Reshaping a minibinder against a RelE/ParE family toxin

The binder covered a largely helical face of a type II toxin-antitoxin system RelE/ParE family toxin from Rhodobacterales. Charged side chains ringed a patch of alanines and leucine there, and the toxin's N-terminal strand ran along one edge. All structures and effects reported here were computed rather than measured, and real binding may differ.

Target sequence: MQVLAHPLLRRDIEGLAEHVHAVSGSADAARRRLREVHDLIEQVIENPSLGTSVGEALPGWRVRHGGRGRRITLVFRHDAEADEIHLALVSFGGEDWANRSPGRTTHFPDR

Starting binder, 80 residues: NPLSPEGLRNREAFKAALRKFIEAYDRAMQRLSKRGMGEPELKELREFFRKETDELGKGPPIRPPLPDDIDDEEWRRRNQ

The binder's first helix laid Phe14, Leu18 and Phe21 across the target's Ala17, Ala27, Ala30 and Leu34, while its second helix covered the target from Arg31 to Glu46. Each variant was made from, and compared with, the working design, meaning the best one so far.

The first variant was F14T+M37F+F49Q+W75R. Binder Phe14 had rested on target His21, Ala27 and Ala30, Met37 on Met1 and Val3, and Phe49 on Leu34, Arg35 and His38; Trp75 had no lasting contact. Predicted binding was much weaker. The binder could not be placed reliably, perhaps because two interface rings were gone, though no single mutation could be blamed.

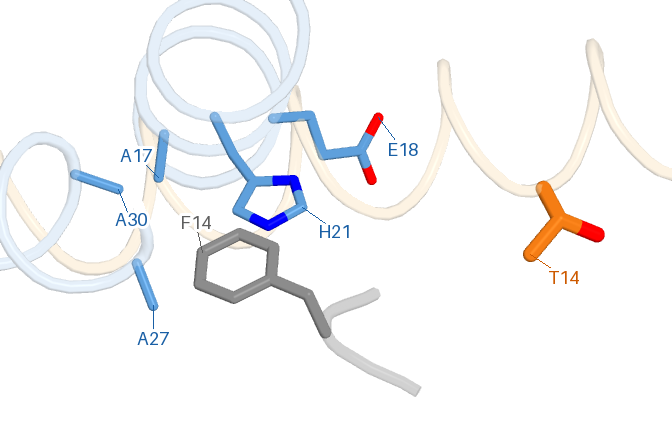
F14T laid onto the earlier design's pose, with the old side chain gray, the new one orange, and target Ala17, Glu18, His21, Ala27 and Ala30 blue. In every panel, a dashed line is a polar contact in that particular model; the description keeps to bonds found in a majority of the models.

L18F changed a binder leucine that lay against target Glu14, Ala17 and Glu18. The modelled interface deteriorated. The ring reached target Ala30, Arg31 and Leu34 instead, and binder Arg19 lost its salt bridge to target Glu14. The larger side chain probably did not fit the leucine's site and disturbed its neighbors.

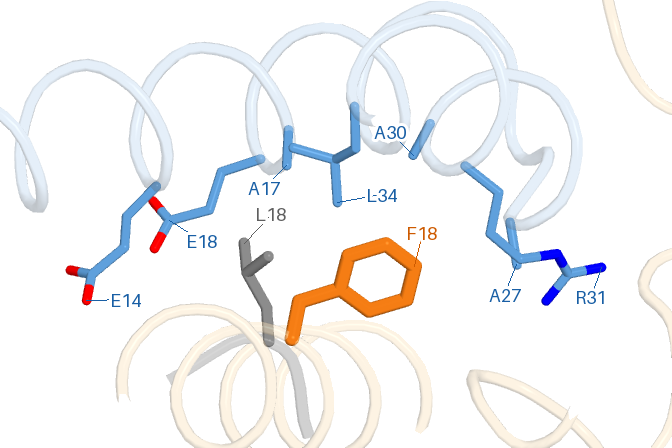
L18F with target Glu14, Ala17, Glu18, Ala30, Arg31 and Leu34.

G36W replaced a binder loop glycine that grazed target Met1 and Gln2. The calculation strongly disfavored it. Tryptophan met target Met1 and Asp83, and new contacts appeared near the binder's C-terminus, but target Val3 lost its packing with Met29 and a hydrogen bond from Ser33. Bulk here may have pried the end of the first helix from the target's strand.

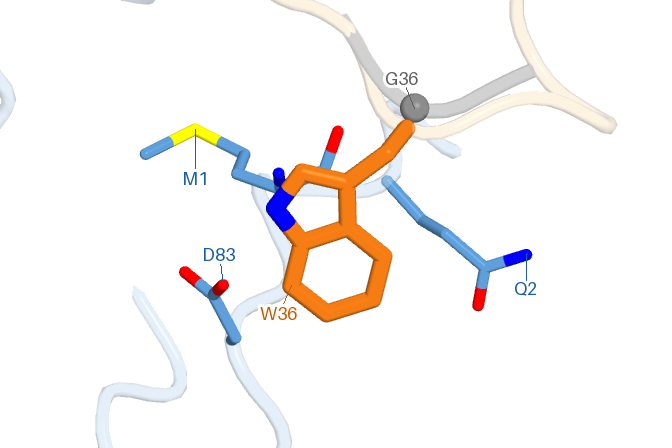
G36W with target Met1, Gln2 and Asp83.

F14L exchanged the binder ring lying over target His21, Ala27 and Ala30 for a smaller hydrophobic group. This was expected to reduce affinity sharply. No dependable binding mode emerged, suggesting that hydrophobicity alone did not satisfy this site.

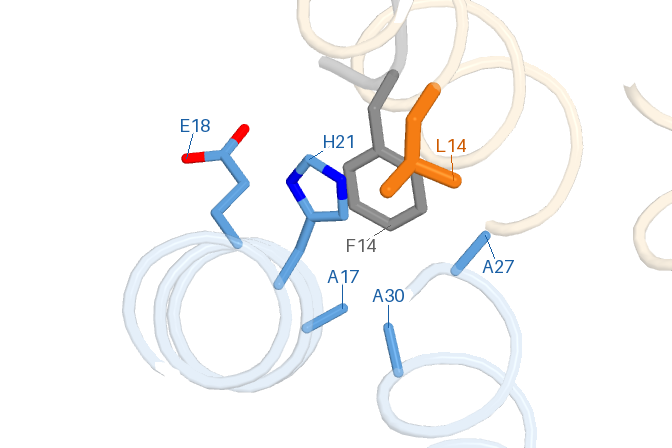
F14L with target Ala17, Glu18, His21, Ala27 and Ala30.

In L18M+R19E+F21H+G57A, the binder gave up Leu18 over target Ala17, Arg19 paired with Glu14, Phe21 on Leu34, and a glycine skimming Ala27, Asp28 and Arg31. The predicted effect was strongly negative. The pose was uncertain, but a glutamate facing target Glu14 would plausibly turn attraction into repulsion.

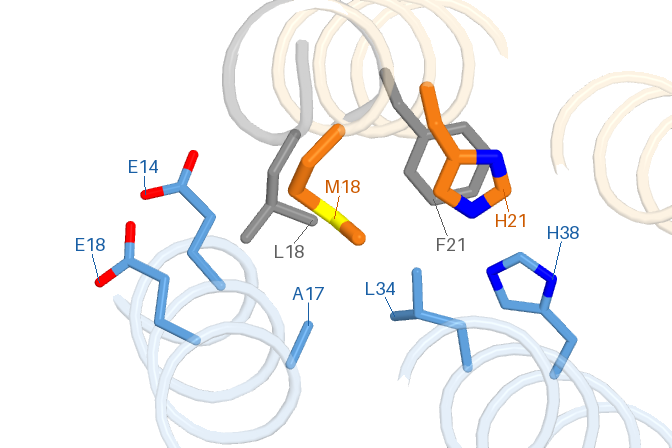
L18M and F21H with target Glu14, Ala17, Glu18, Leu34 and His38.

N10H+R11P+F14W+F49Y altered three binder residues touching target His21, Asn10 only faintly, along with Phe49 beside target Leu34, Arg35 and His38. Predicted binding fell steeply, and the binder found no clear position. Proline lacks the backbone hydrogen that a helix needs, so R11P was one suspect among the four.

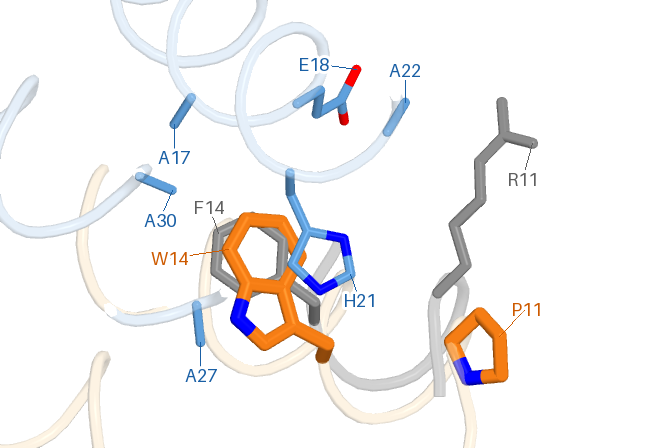
F14W and R11P with target Glu18, His21, Ala22, Ala27 and Ala30.

Next came L18R+G36S+R50K+G59W. Binder Leu18 had covered target Ala17 between Glu14 and Glu18, Arg50 sat near the like-charged Arg35, and the glycines brushed the target's N-terminus and Ala27. The variant was heavily disfavored by the calculation, with no trustworthy pose. Despite the nearby glutamates, arginine may have been too long and polar to settle over an alanine.

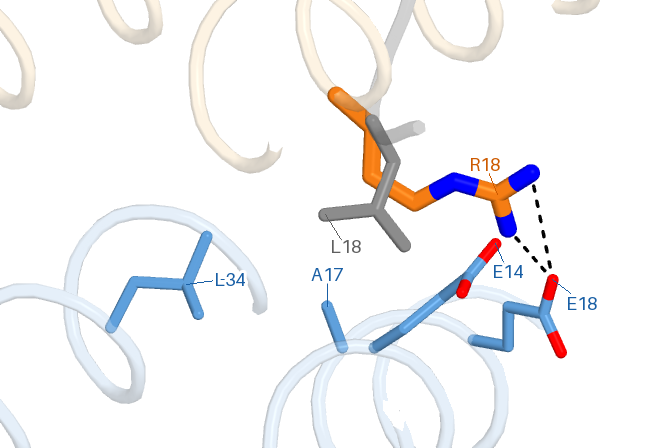
L18R with target Glu14, Ala17, Glu18 and Leu34.

F49D+R50K+L56V+G57A reworked the binder's second helix, where Phe49 lay on target Leu34, Arg35 and His38, Arg50 neighbored Arg35, and the other two made glancing contacts around Ala27. Expected affinity dropped greatly. The model could not settle on a placement; burying an aspartate against target Leu34 was one likely cost.

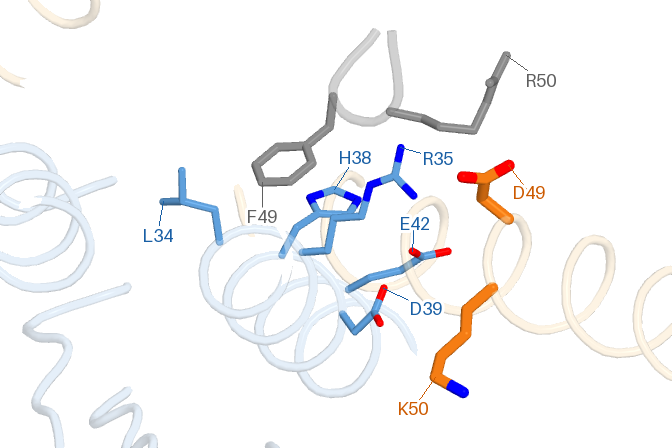
F49D and R50K laid onto the earlier design's pose, with target Leu34, Arg35, His38, Asp39 and Glu42.

K15E+M37P+R46F+W75Y changed binder Lys15 on target Glu18, Met37 with its backbone bond to Met1, Arg46 in a salt bridge with Glu42, and the unengaged Trp75. The modelled interface deteriorated badly. Phe46 lay against target Ile41, Glu42 and Ile45, but the other new residues held no contact, and the Arg19 bridge to target Glu14 disappeared. Lost charge pairing probably contributed, as might proline's inability to donate a backbone hydrogen bond.

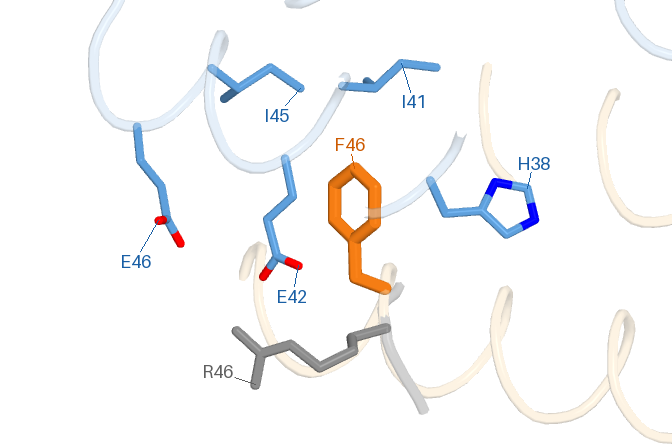
R46F with target His38, Ile41, Glu42, Ile45 and Glu46.

S33Y replaced the binder serine that hydrogen-bonded to target Gln2 and the backbone of Val3. Predicted binding became far weaker, leaving no credible arrangement of the pair. A small hydroxyl side chain can tuck against a strand, whereas tyrosine probably had no room.

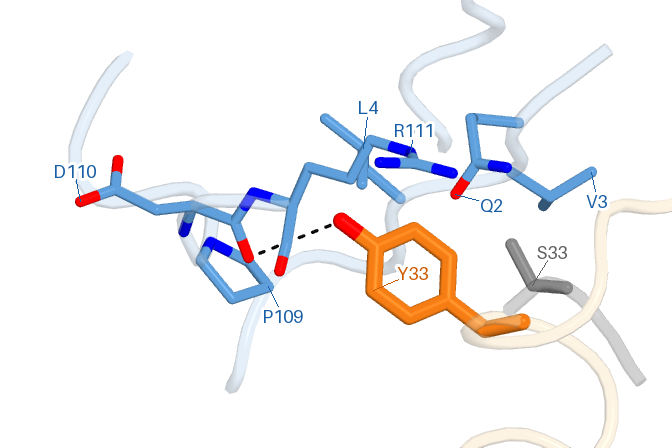
S33Y with target Gln2, Val3, Leu4, Pro109, Asp110 and Arg111.

R11H shortened a first-helix residue of the binder that leaned on target His21. The predicted effect was positive, and this became the working design. His11 hydrogen-bonded to target His21 while also resting against it, Glu18 and Ala22. The compact ring apparently offered both packing and a polar partner at a suitable distance.

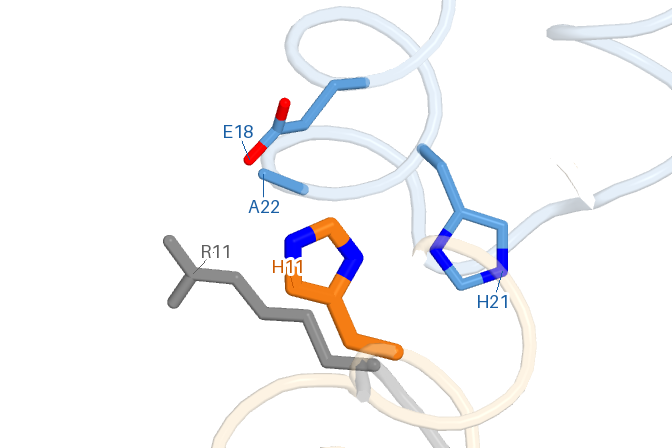
R11H with target Glu18, His21 and Ala22.

With His11 in place, F14N put a small amide where the binder's ring had met target His21, Ala27 and Ala30. Predicted binding was essentially unchanged, and Phe14 stayed. Asn14 touched target Ala27 and took over the hydrogen bond to His21 from His11, while binder Leu18 extended to His21 and Ala30. Polar bonding may have offset lost packing, an option leucine lacked, although F14L had been tried without His11.

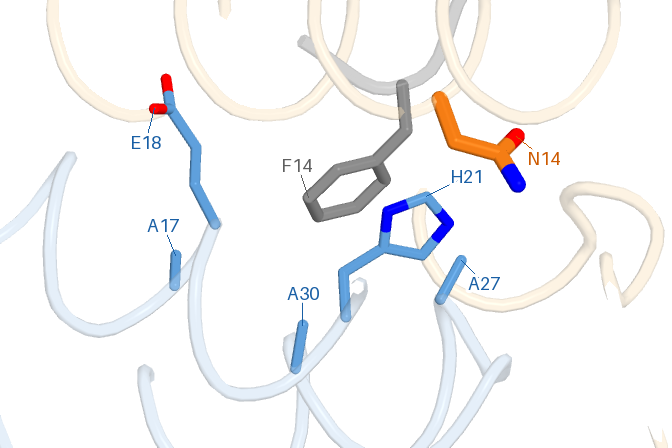
F14N with target Ala17, Glu18, His21, Ala27 and Ala30.

R50Q neutralized the binder arginine lying against target Arg35. The calculation showed no clear preference, so the mutation was not kept. Gln50 made no persistent contact, and any relief from repulsion may have been cancelled by the lost packing.

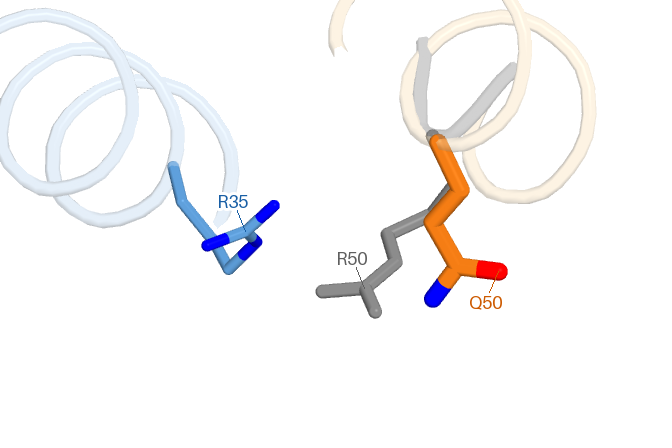
R50Q with target Arg35.

K15R+L18V+L45F+R46F involved binder Lys15 and Arg46, bridged to target Glu18 and Glu42, plus Leu18 over Ala17 and Leu45 on His38. The set was expected to reduce affinity severely. Arg15 kept its bridge, but the binder shifted: Val18 no longer reached target Glu18, Phe45 was disengaged, and Phe46 met His38 and Glu42 without a charge pair. Binder Arg19, Phe21 and Tyr25 also lost interactions, suggesting that the combined size changes unseated both helices.

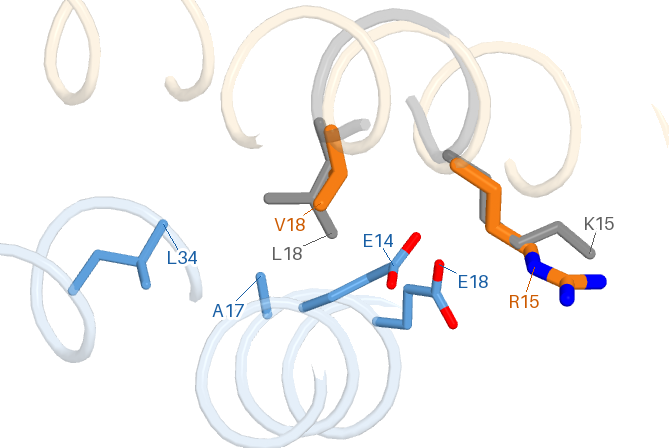
L18V and K15R with target Glu14, Ala17, Glu18 and Leu34.

H11Y+Y25R+M29S+K34H replaced binder His11 and Tyr25, hydrogen-bonded to target His21 and His38, as well as Met29 on Val3 and Lys34 just within reach of Gln2. The predicted effect was large and negative. No pose was reliable enough to show why, though altering both histidine partners at once may have mattered.

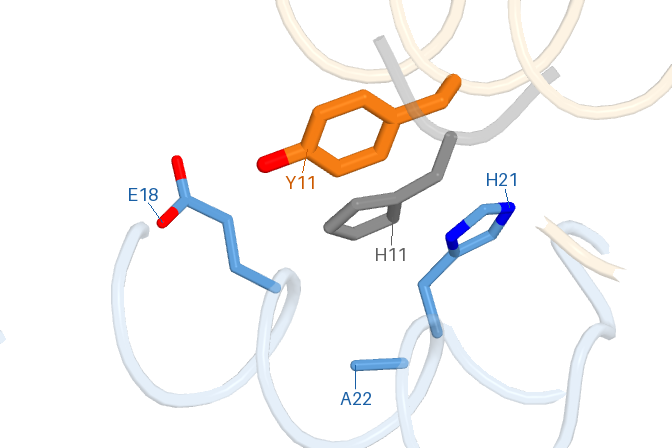
H11Y with target Glu18, His21 and Ala22.

In L8Q+I22V+E41Q+G59L, only binder Ile22 had been in steady contact, with target Arg10, Ile13 and Glu14. The modelled interface improved, and all four mutations entered the working design. Val22 kept target Arg10 and Glu14, Leu59 grazed Ala27, and neither glutamine engaged. Binder Glu23 gained a salt bridge to target Arg11, Arg19 also touched that arginine, and Thr53 met target Leu34. The smaller valine may have let the helix settle closer, but its share was not isolated.

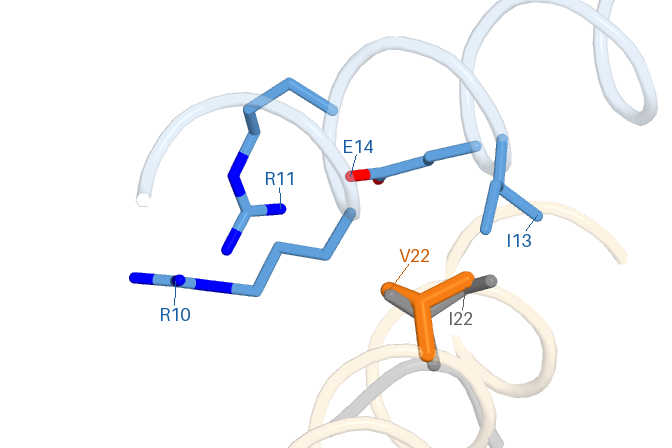
I22V with target Arg10, Arg11, Ile13 and Glu14.

The best design overall carried L8Q+R11H+I22V+E41Q+G59L, with a confidently modelled interface and far stronger predicted binding than the start. Its C-terminal loop and third helix also engaged, through backbone bonds from Ile62 and Leu66 to target Gly25 and Ser24 and salt bridges from Asp68 to target Arg33 and Arg68. These contacts could not be traced to any one mutation.

Final binder: NPLSPEGQRNHEAFKAALRKFVEAYDRAMQRLSKRGMGEPQLKELREFFRKETDELGKLPPIRPPLPDDIDDEEWRRRNQ

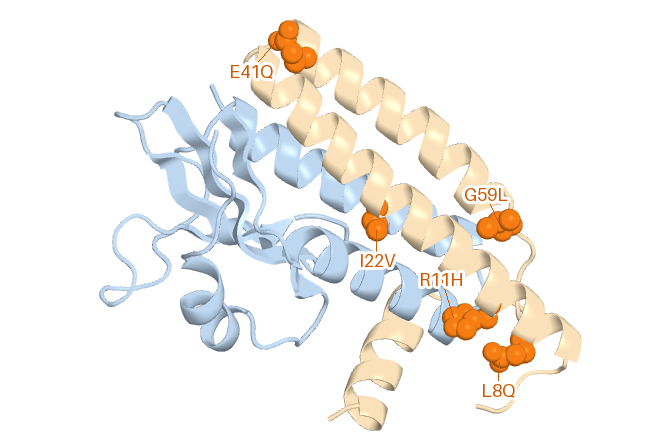
The whole final complex, with the target pale blue, the binder pale orange and side chains that differ from the start as orange spheres.

For this target, the predictions favored a binder with a closely fitted hydrophobic center: leucine at 18 over target Ala17 and, judging only from combined mutations, phenylalanines at 21 and 49 on Leu34. Target His21 was best served by histidine at binder position 11, alongside phenylalanine or asparagine at 14. The preferred designs kept binder Tyr25 on target His38, accepted valine at 22, and matched the charged rim, pairing binder Lys15, Arg19 and Arg46 with glutamates and Glu23, Asp26 and Asp54 with arginines. Beside the target's N-terminal strand, the predictions favored small residues, serine at 33 and glycine at 36. They disfavored large aromatics at 18, 33 or 36, leucine at 14, and combinations that introduced proline at the interface or reversed the charges facing the target's glutamates.